Mutating a minibinder against a hydrolase

The target is a hydrolase, or possibly one domain of it: MIRETLTIAVDFDGTIVEDEYPSIGRPIIFAFETIKKLQDEGHRLILWTYRKGRALEEAVKFCNENGIVFYAVNKSFPEEEFDGSYSRKINADVFIDDRNIGGLKSWGEIYQQLIGELTPTKTKTQKKGFFSFLK

The starting design is a minibinder of 72 residues: QSEEDYQLVMYLAKLALRLVKEGKSASEVYEIIKEEGRKHGYTDEKMLIDVMRYAFMMSPESFRDFEEWLAQ

The predicted pose of the binder on its target:
């Protein structure tokens, strides 16, 4: 089955910005540009971070100032309440974190891999739909 | 990793993106950003390829050119 969009859980410190917690570090090269492109293509973004309180609010605001609006923050969906009826693990299709086994790929490589999973053919030039008439 | 290298990479990325939007081929863009990097003492080929990947991913109709160029 080929999926058209993904729900993507993304860490903040060490993933979107260099890790200078509780301060906000310098953006990782191409991070915001890539995340913005994923958002513009209809993917849902979940911020999944160890930050809490004011530090979390500042991270969200920083991302908003850079054009990123998260579908949910530390939740699988915006309305989720942690009253024991839901798993604490975020329900997402993909997790992007600098602590993933193998470490963080460059943001360009992350994008290339994610697009390949949406269209798992050998050629990256073939697109789904009426506009994919060139090969 | 230095602040100087970071700023240079961001500059090369902006340059590459402009060149892709102008319709230059992967080979042309690479040679231009490689030479511009060299002028500033920057020769990290892995990062230059990442700059290329970024620039071409932002222009999907051109991404095939990058993939073909990279495979050579």
């Amino acid at each position: 089955m080929i999926r058209e969009t993904l729900t993507i859980a993304v860490d903040f410190d060490g993933t979107i910005v260099e890790d200078e917690y509780p301060s906000i570090g310098r953006p990782i090269i191409f991070a915001f540009e890539t995340i913005k492109k994923l958002q513009d293509e209809g993917h849902r973004l979940i911020l999944w971070t160890y930050r809490k309180g004011r530090a979390l609010e500042e991270a969200v605001k920083f991302c908003n100032e850079n054009g990123i609006v998260f579908y949910a923050v530390n939740k699988s969906f915006p309305e989720e309440e942690f009253d024991g009826s839901y798993s604490r693990k975020i329900n997402a299709d993909v997790f992007i974190d600098d602590r993933n086994i193998g470490g963080l790929k460059s943001w360009g490589e992350i994008y290339q891999q994610l697009i390949g999973e949406l269209t798992p053919t050998k050629t990256k030039t073939q697109k789904k739909g009426f506009f994919s008439f060139l090969k | 990793q230095s602040e100087e290298d970071y700023q240079l990479v961001m500059y090369l990325a902006k340059l590459a993106l402009r060149l892709v939007k102008e319709g230059k081929s992967a080979s042309e863009v690479y040679e231009i950003i490689k030479e511009e990097g060299r002028k500033h003492g920057y020769t990290d080929e892995k990062m230059l390829i990442d700059v290329m990947r970024y620039a071409f991913m932002m222009s999907p109709e051109s991404f095939r050119d990058f993939e073909e160029w990279l495979a050579q």

The site includes a target loop carrying Arg26, Pro27, Ile29 and Phe30, the helical residues Glu33, Thr34 and Lys37, and a second stretch from Ser106 to Gln112. Binder helix 1 lies along the loop, helix 3 reaches both stretches, and helix 4 meets target Gln112.

Every structure and binding outcome described here is computed rather than measured. Each candidate is built on, and compared with, the best design so far, called the reference. At first this is the starting design.

After Y6Q, the predicted affinity for the target is lower. Tyr6, in binder helix 1, rests against target Arg26 and Ile29 and hydrogen-bonds to the backbone of Pro27. Glutamine keeps these contacts and adds a hydrogen bond to Arg26, but binder Glu3 loses its salt bridge to that arginine. The new bond may not repay the loss of the ring and the salt bridge.

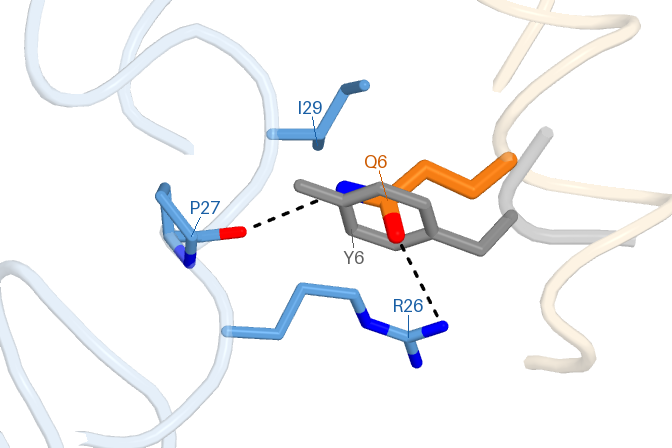
Y6Q beside target Arg26, Pro27 and Ile29, with the old side chain in gray, the new one in orange and target residues in blue. Only one of the repeated predictions is pictured each time, with dashes for its possible hydrogen bonds; the text follows the consensus of the predictions, so the two can differ.

If E3Y/Y6N is made, the binder is expected to bind worse. Tyrosine at position 3 only grazes target Arg26, where glutamate forms a salt bridge. The short Asn6 still meets target Ile29 but reaches neither Arg26 nor the Pro27 backbone. Both mutations remove contacts from helix 1, so either could be responsible.

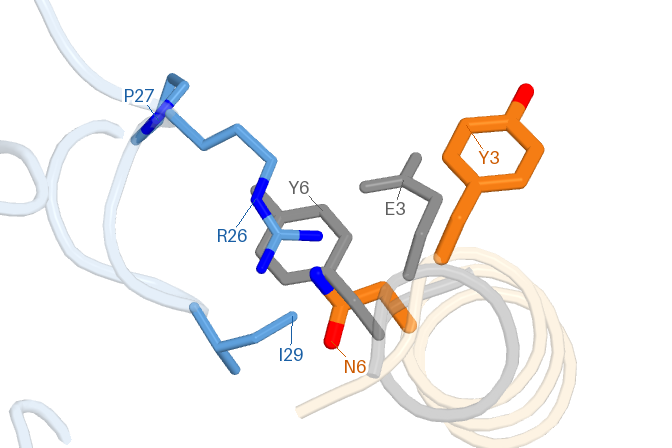
E3Y/Y6N with target Arg26, Pro27 and Ile29.

By the model's reckoning, the Y54M variant is a far weaker binder than the reference. Tyr54, in binder helix 3, lies against target Phe30 and Glu33, whereas methionine meets Ile29, Phe30 and Ser106. The binder shifts, and although new contacts form, its Tyr6 and Val9 leave target Ile29 and its Asp50 loses a hydrogen bond to target Ser106. The flexible methionine may favor a placement that suits the rest of the interface poorly.

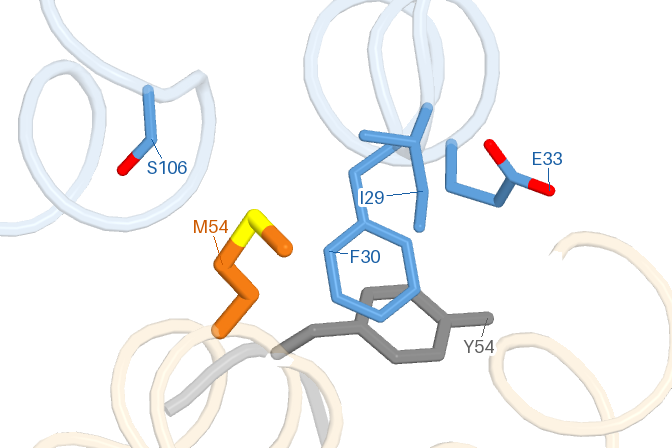
Y54M with target Ile29, Phe30, Glu33 and Ser106.

After R53K, the computed affinity is much lower. Arg53, in binder helix 3, lies across target Gly108 and Glu109 and hydrogen-bonds to Gln112. Lysine touches all of these and gains a salt bridge with Glu109, but loses the hydrogen bond. Positive charge alone seems insufficient, and arginine's longer reach and broad hydrogen-bonding tip may be what matters.

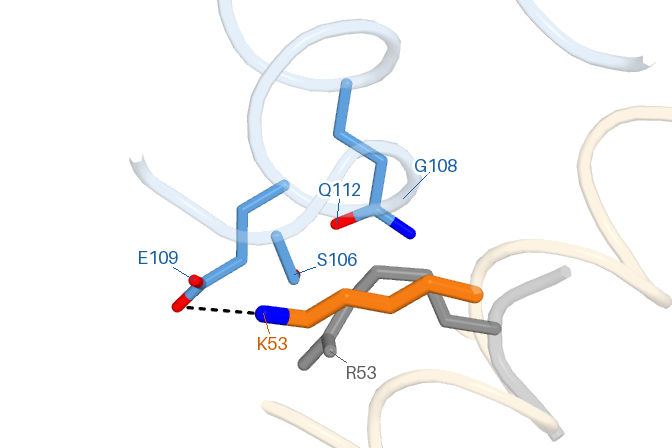
R53K with target Ser106, Gly108, Glu109 and Gln112.

With E67S, the binder is predicted to bind about equally well. Glu67, in binder helix 4, only brushes target Gln112, and serine makes no lasting contact. There is apparently little to lose here, and the reference stays unchanged.

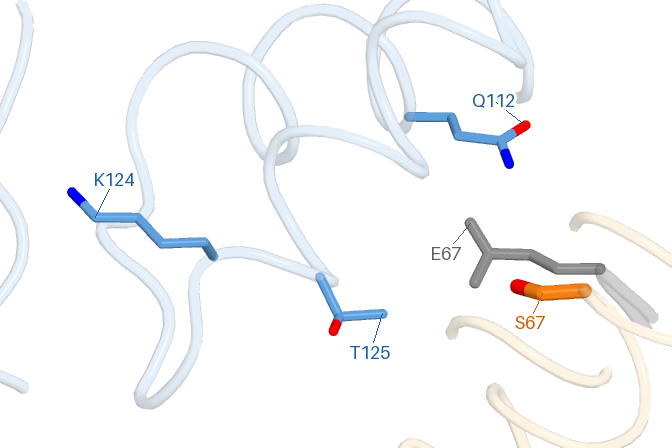
E67S with target Gln112, Lys124 and Thr125.

The Y6H/V9W variant is modelled as a far weaker binder than the reference. In the reference, binder Tyr6 and Val9 both sit against target Ile29, with Tyr6 also engaging Arg26 and Pro27. The candidate cannot be placed reliably on the target, so there are no new contacts to interpret, and the two mutations cannot be judged separately.

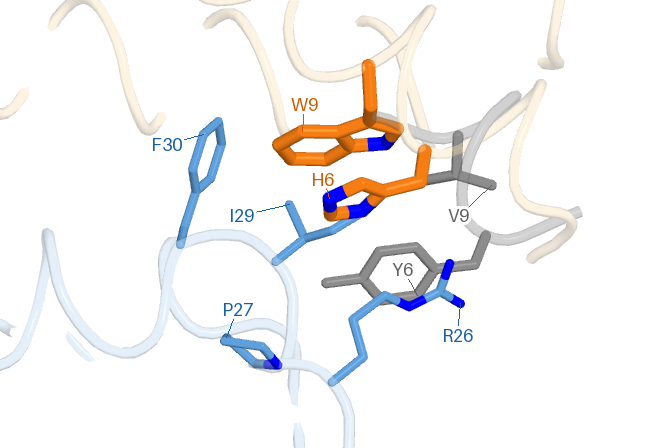
Y6H/V9W with target Arg26, Pro27, Ile29 and Phe30.

After R53Q/Y54F, the predicted affinity drops. Binder Phe54 preserves tyrosine's contacts with target Phe30 and Glu33. Binder Gln53 keeps only target Gly108, giving up Glu109 and the hydrogen bond to Gln112. This suggests that losing the arginine is costly, as with R53K, though the missing tyrosine hydroxyl could also contribute.

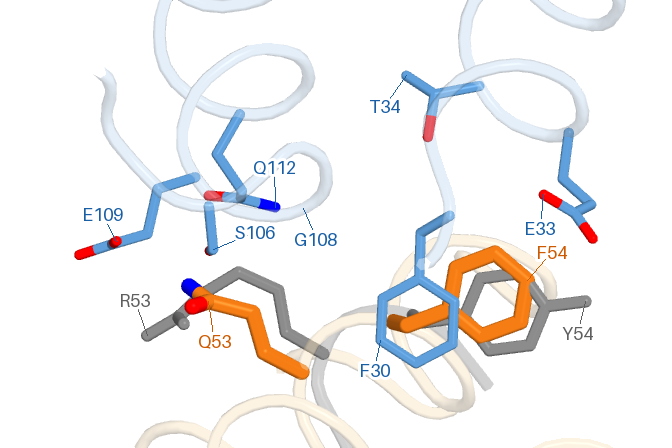
R53Q/Y54F with target Phe30, Glu33, Gly108, Glu109 and Gln112.

If V9Y is made, the binder is expected to hold the target less well. Val9, in binder helix 1, touches target Ile29, and tyrosine extends that contact to Phe30. Nothing is visibly lost, so the contacts do not explain the result. Touching more of the target does not guarantee a gain.

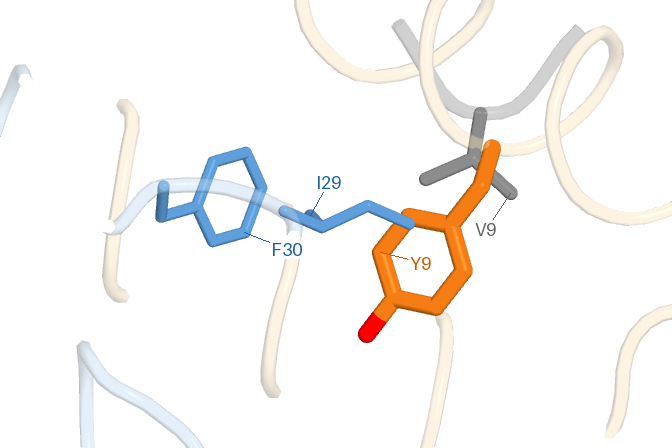
V9Y with target Ile29 and Phe30.

By the model's reckoning, Y6F gives a weaker binder than the reference. Phenylalanine still rests on target Arg26 and Ile29, but it has no hydroxyl to bond to the Pro27 backbone. That bond probably helps. Since glutamine keeps it and also falls short, binder position 6 appears to need the ring and the hydroxyl together.

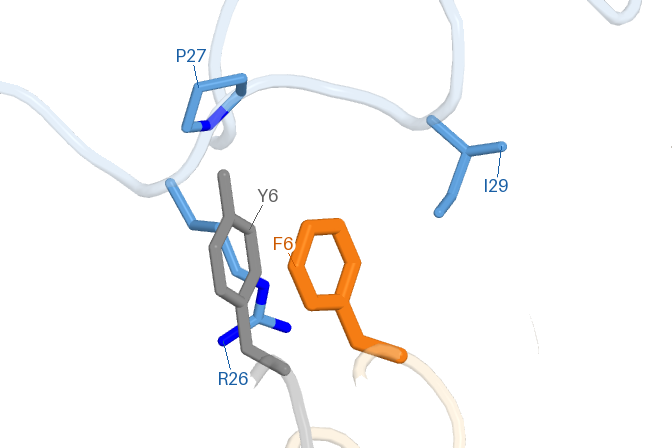
Y6F with target Arg26, Pro27 and Ile29.

After F63V, the computed affinity is about the same. Phe63, in binder helix 4, leans on target Gln112, while the smaller valine has no persistent contact. Elsewhere, binder Met57 gains packing against target Lys37. Either the ring contributes little or that gain offsets its loss.

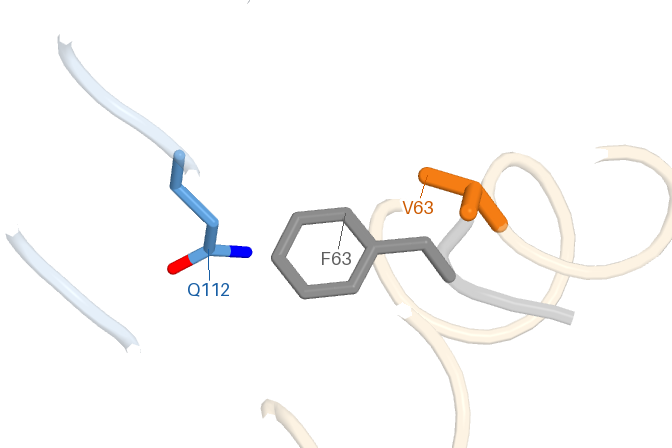
F63V with target Gln112.

If F63L is made instead, predicted binding is again about equal. Leucine also loses touch with target Gln112, and target Lys37 trades packing with binder Met58 for packing with Met57. Together, these candidates suggest that an aromatic ring at position 63 is dispensable. The starting design remains the reference.

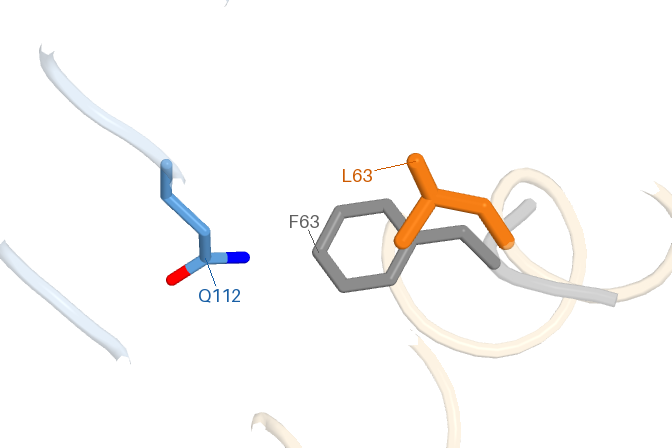
F63L with target Gln112.

The D50E/Y54V variant is modelled as a stronger binder than the reference. Asp50, in binder helix 3, hydrogen-bonds to target Ser106 but sits near the like charge of Glu109. Glutamate, one carbon longer, keeps that bond, avoids the close approach, touches target Phe30 and hydrogen-bonds to the backbone of Trp107 and Gly108. Those residues begin a helix, where exposed backbone amides generally suit a carboxylate.

Binder Val54 keeps target Phe30 but gives up Glu33, while binder Val9 and Met10 now reach Phe30 too. The smaller side chain may let the helices close around that ring, although neither mutation is tested alone. Both are carried forward in the new reference.

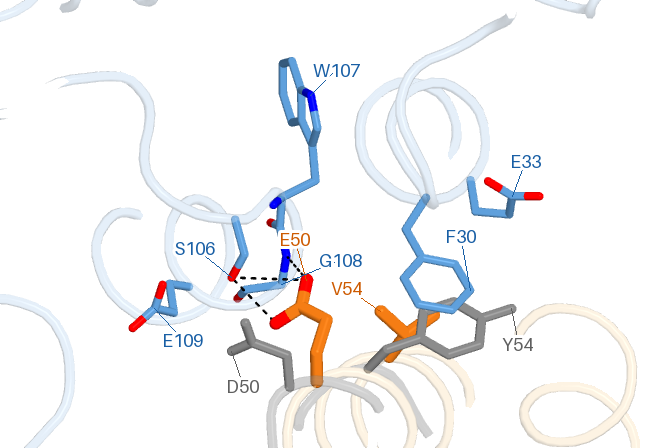
D50E/Y54V with target Phe30, Glu33, Ser106, Trp107, Gly108 and Glu109.

After M57Y, the predicted affinity is much lower. Met57, in binder helix 3, fits among target Thr34, Lys37 and Tyr111, and tyrosine retains only Tyr111. The binder moves, drawing its Val9, Met10 and Glu50 off target Phe30 and bringing Glu50 near the negative charge of target Glu109. The rigid ring is probably too bulky for this space.

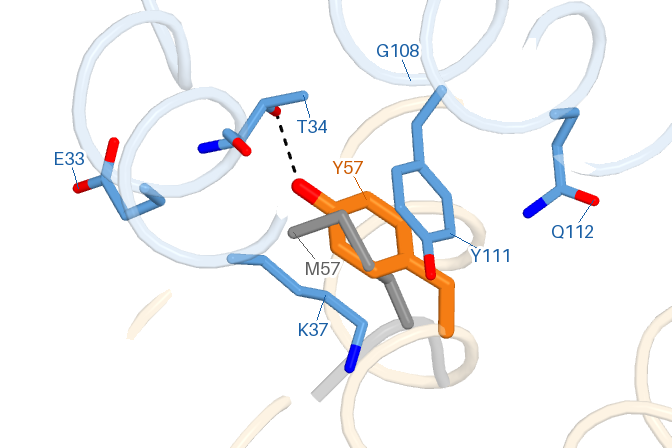
M57Y with target Glu33, Thr34, Lys37, Gly108, Tyr111 and Gln112.

If M58L is made, the binder is expected to bind better. At this helix 3 position, methionine and leucine both merely skim target Glu33, so the contacts offer no explanation. Leucine favors helices and has fewer rotatable bonds, which might steady the binder. M58L joins the reference.

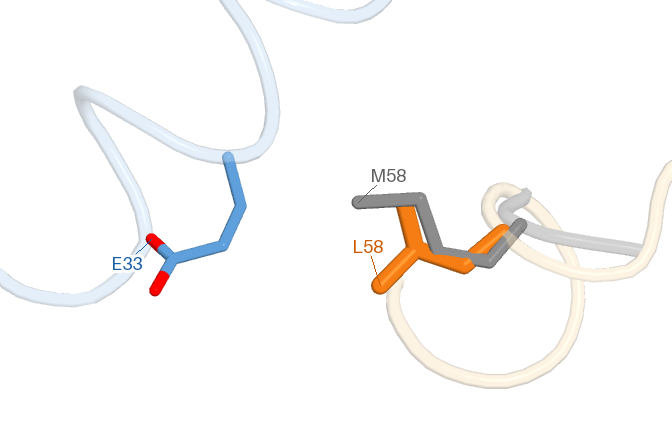
M58L with target Glu33.

By the model's reckoning, the E67R variant is about as good a binder as the reference. Binder Glu67 has no stable target contact here, and arginine only grazes target Gln112. Despite small rearrangements elsewhere, reversing the charge seems to matter as little as removing it with serine. The mutation is not kept.

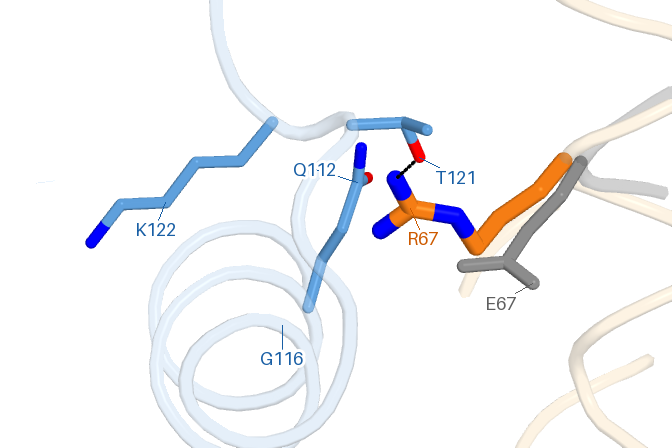
E67R, with the old binder overlaid on the new pose, beside target Gln112, Gly116, Thr121 and Lys122.

After A13Y, the computed affinity is higher. Ala13, in binder helix 1, touches only target Phe30, whereas tyrosine covers both Phe30 and Glu33. Binder Met47 loses contact with target Ile29, but the larger ring plausibly more than compensates by covering surface that position 54 no longer reaches. A13Y is carried into the reference.

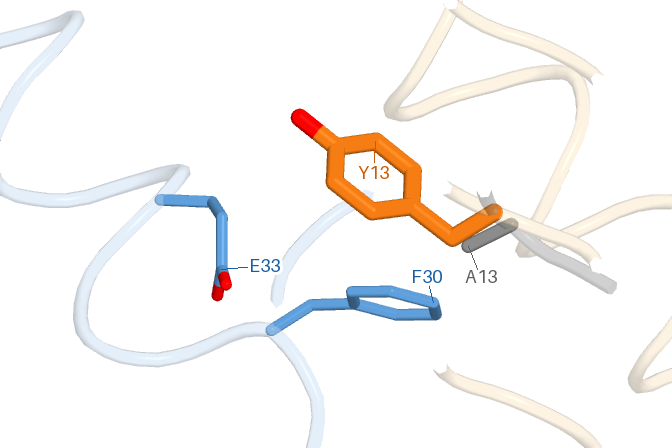
A13Y with target Phe30 and Glu33.

With L70N, the binder is predicted to bind about equally well. Leu70, in binder helix 4, makes only glancing contact with target Gln112, and asparagine makes none that persists. This peripheral position seems to tolerate a polar side chain, and the reference keeps its leucine.

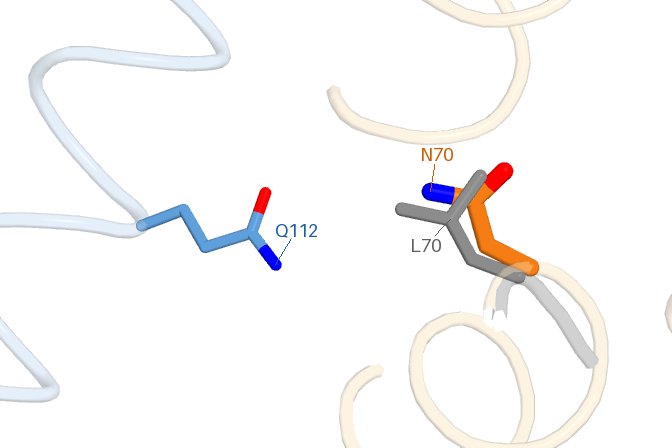
L70N with target Gln112.

The M57L variant is modelled as a much weaker binder than the reference. Leucine retains methionine's packing against target Lys37 and Tyr111, and the hydrogen bond from its backbone to Lys37, but misses Thr34. Binder Glu50 also loses target Phe30 and its bond to the Gly108 backbone, and moves near Glu109. A branched side chain of similar size apparently seats helix 3 less well.

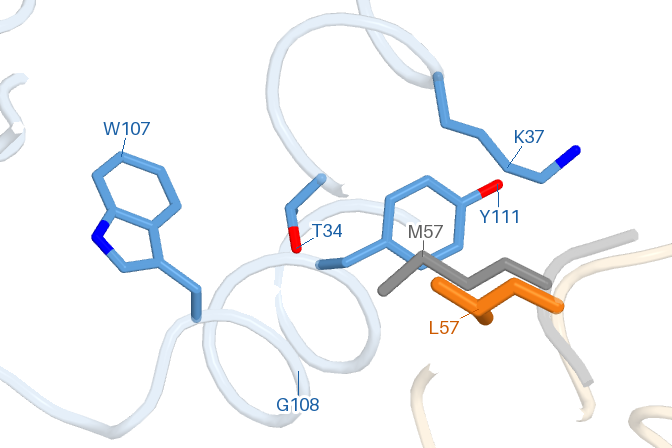
M57L with target Thr34, Lys37, Trp107, Gly108 and Tyr111.

After M57V, the predicted affinity is far lower. Valine touches target Tyr111 and Gln112 but loses Thr34 and Lys37. Binder Leu58 picks up target Glu33 and Lys37, while binder Val9 and Phe63 lose contacts. Every replacement tried for Met57 misses target Thr34, which suggests that this recess calls for a long, unbranched side chain.

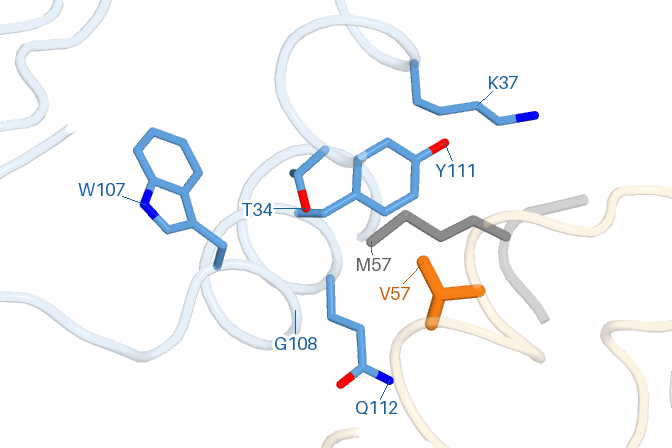
M57V with target Thr34, Lys37, Trp107, Gly108, Tyr111 and Gln112.

The best design in the series carries A13Y/D50E/Y54V/M58L. It is predicted to bind far better than the starting design, and its interface is modelled with confidence.

Its sequence is: QSEEDYQLVMYLYKLALRLVKEGKSASEVYEIIKEEGRKHGYTDEKMLIEVMRVAFMLSPESFRDFEEWLAQ

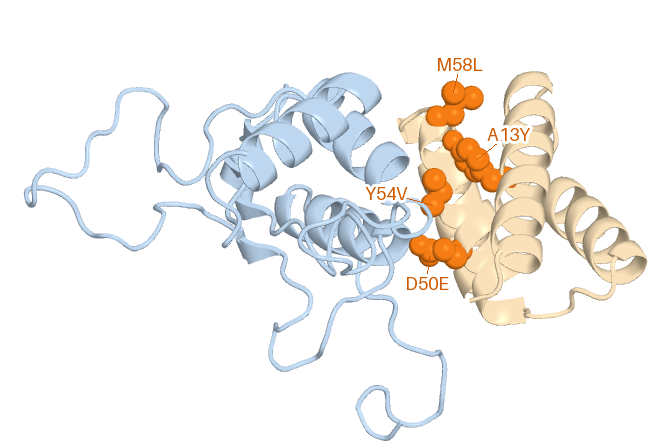
The final complex, with the target in pale blue, the binder in pale orange and side chains that differ from the start as orange spheres.

Against this target, the predictions favor a binder that surrounds target Ile29 and Phe30 with nonpolar surface. Binder Val9, Met10, Val51 and Val54 supply it, along with Tyr13, whose ring extends to target Glu33. Size has to suit the position, since tyrosine is favored at 13 and disfavored at 9. Further along the target loop, binder position 6 does best with tyrosine, which both packs and bonds to the Pro27 backbone, while binder Glu3 pairs with target Arg26.

On helix 3, the predictions favor glutamate at 50, reaching target Ser106 and the Gly108 backbone, in combination with a compact valine at 54. They also favor arginine at 53 for its hydrogen bond to target Gln112, methionine at 57 to fit among target Thr34, Lys37 and Tyr111, and leucine at 58, although it hardly meets the target. They argue against lysine at 53, methionine at 54, and branched or aromatic side chains at 57, even where the exchange looks conservative. Positions 63, 67 and 70 on helix 4 offer the most freedom, as the mutations tried there leave predicted binding about the same.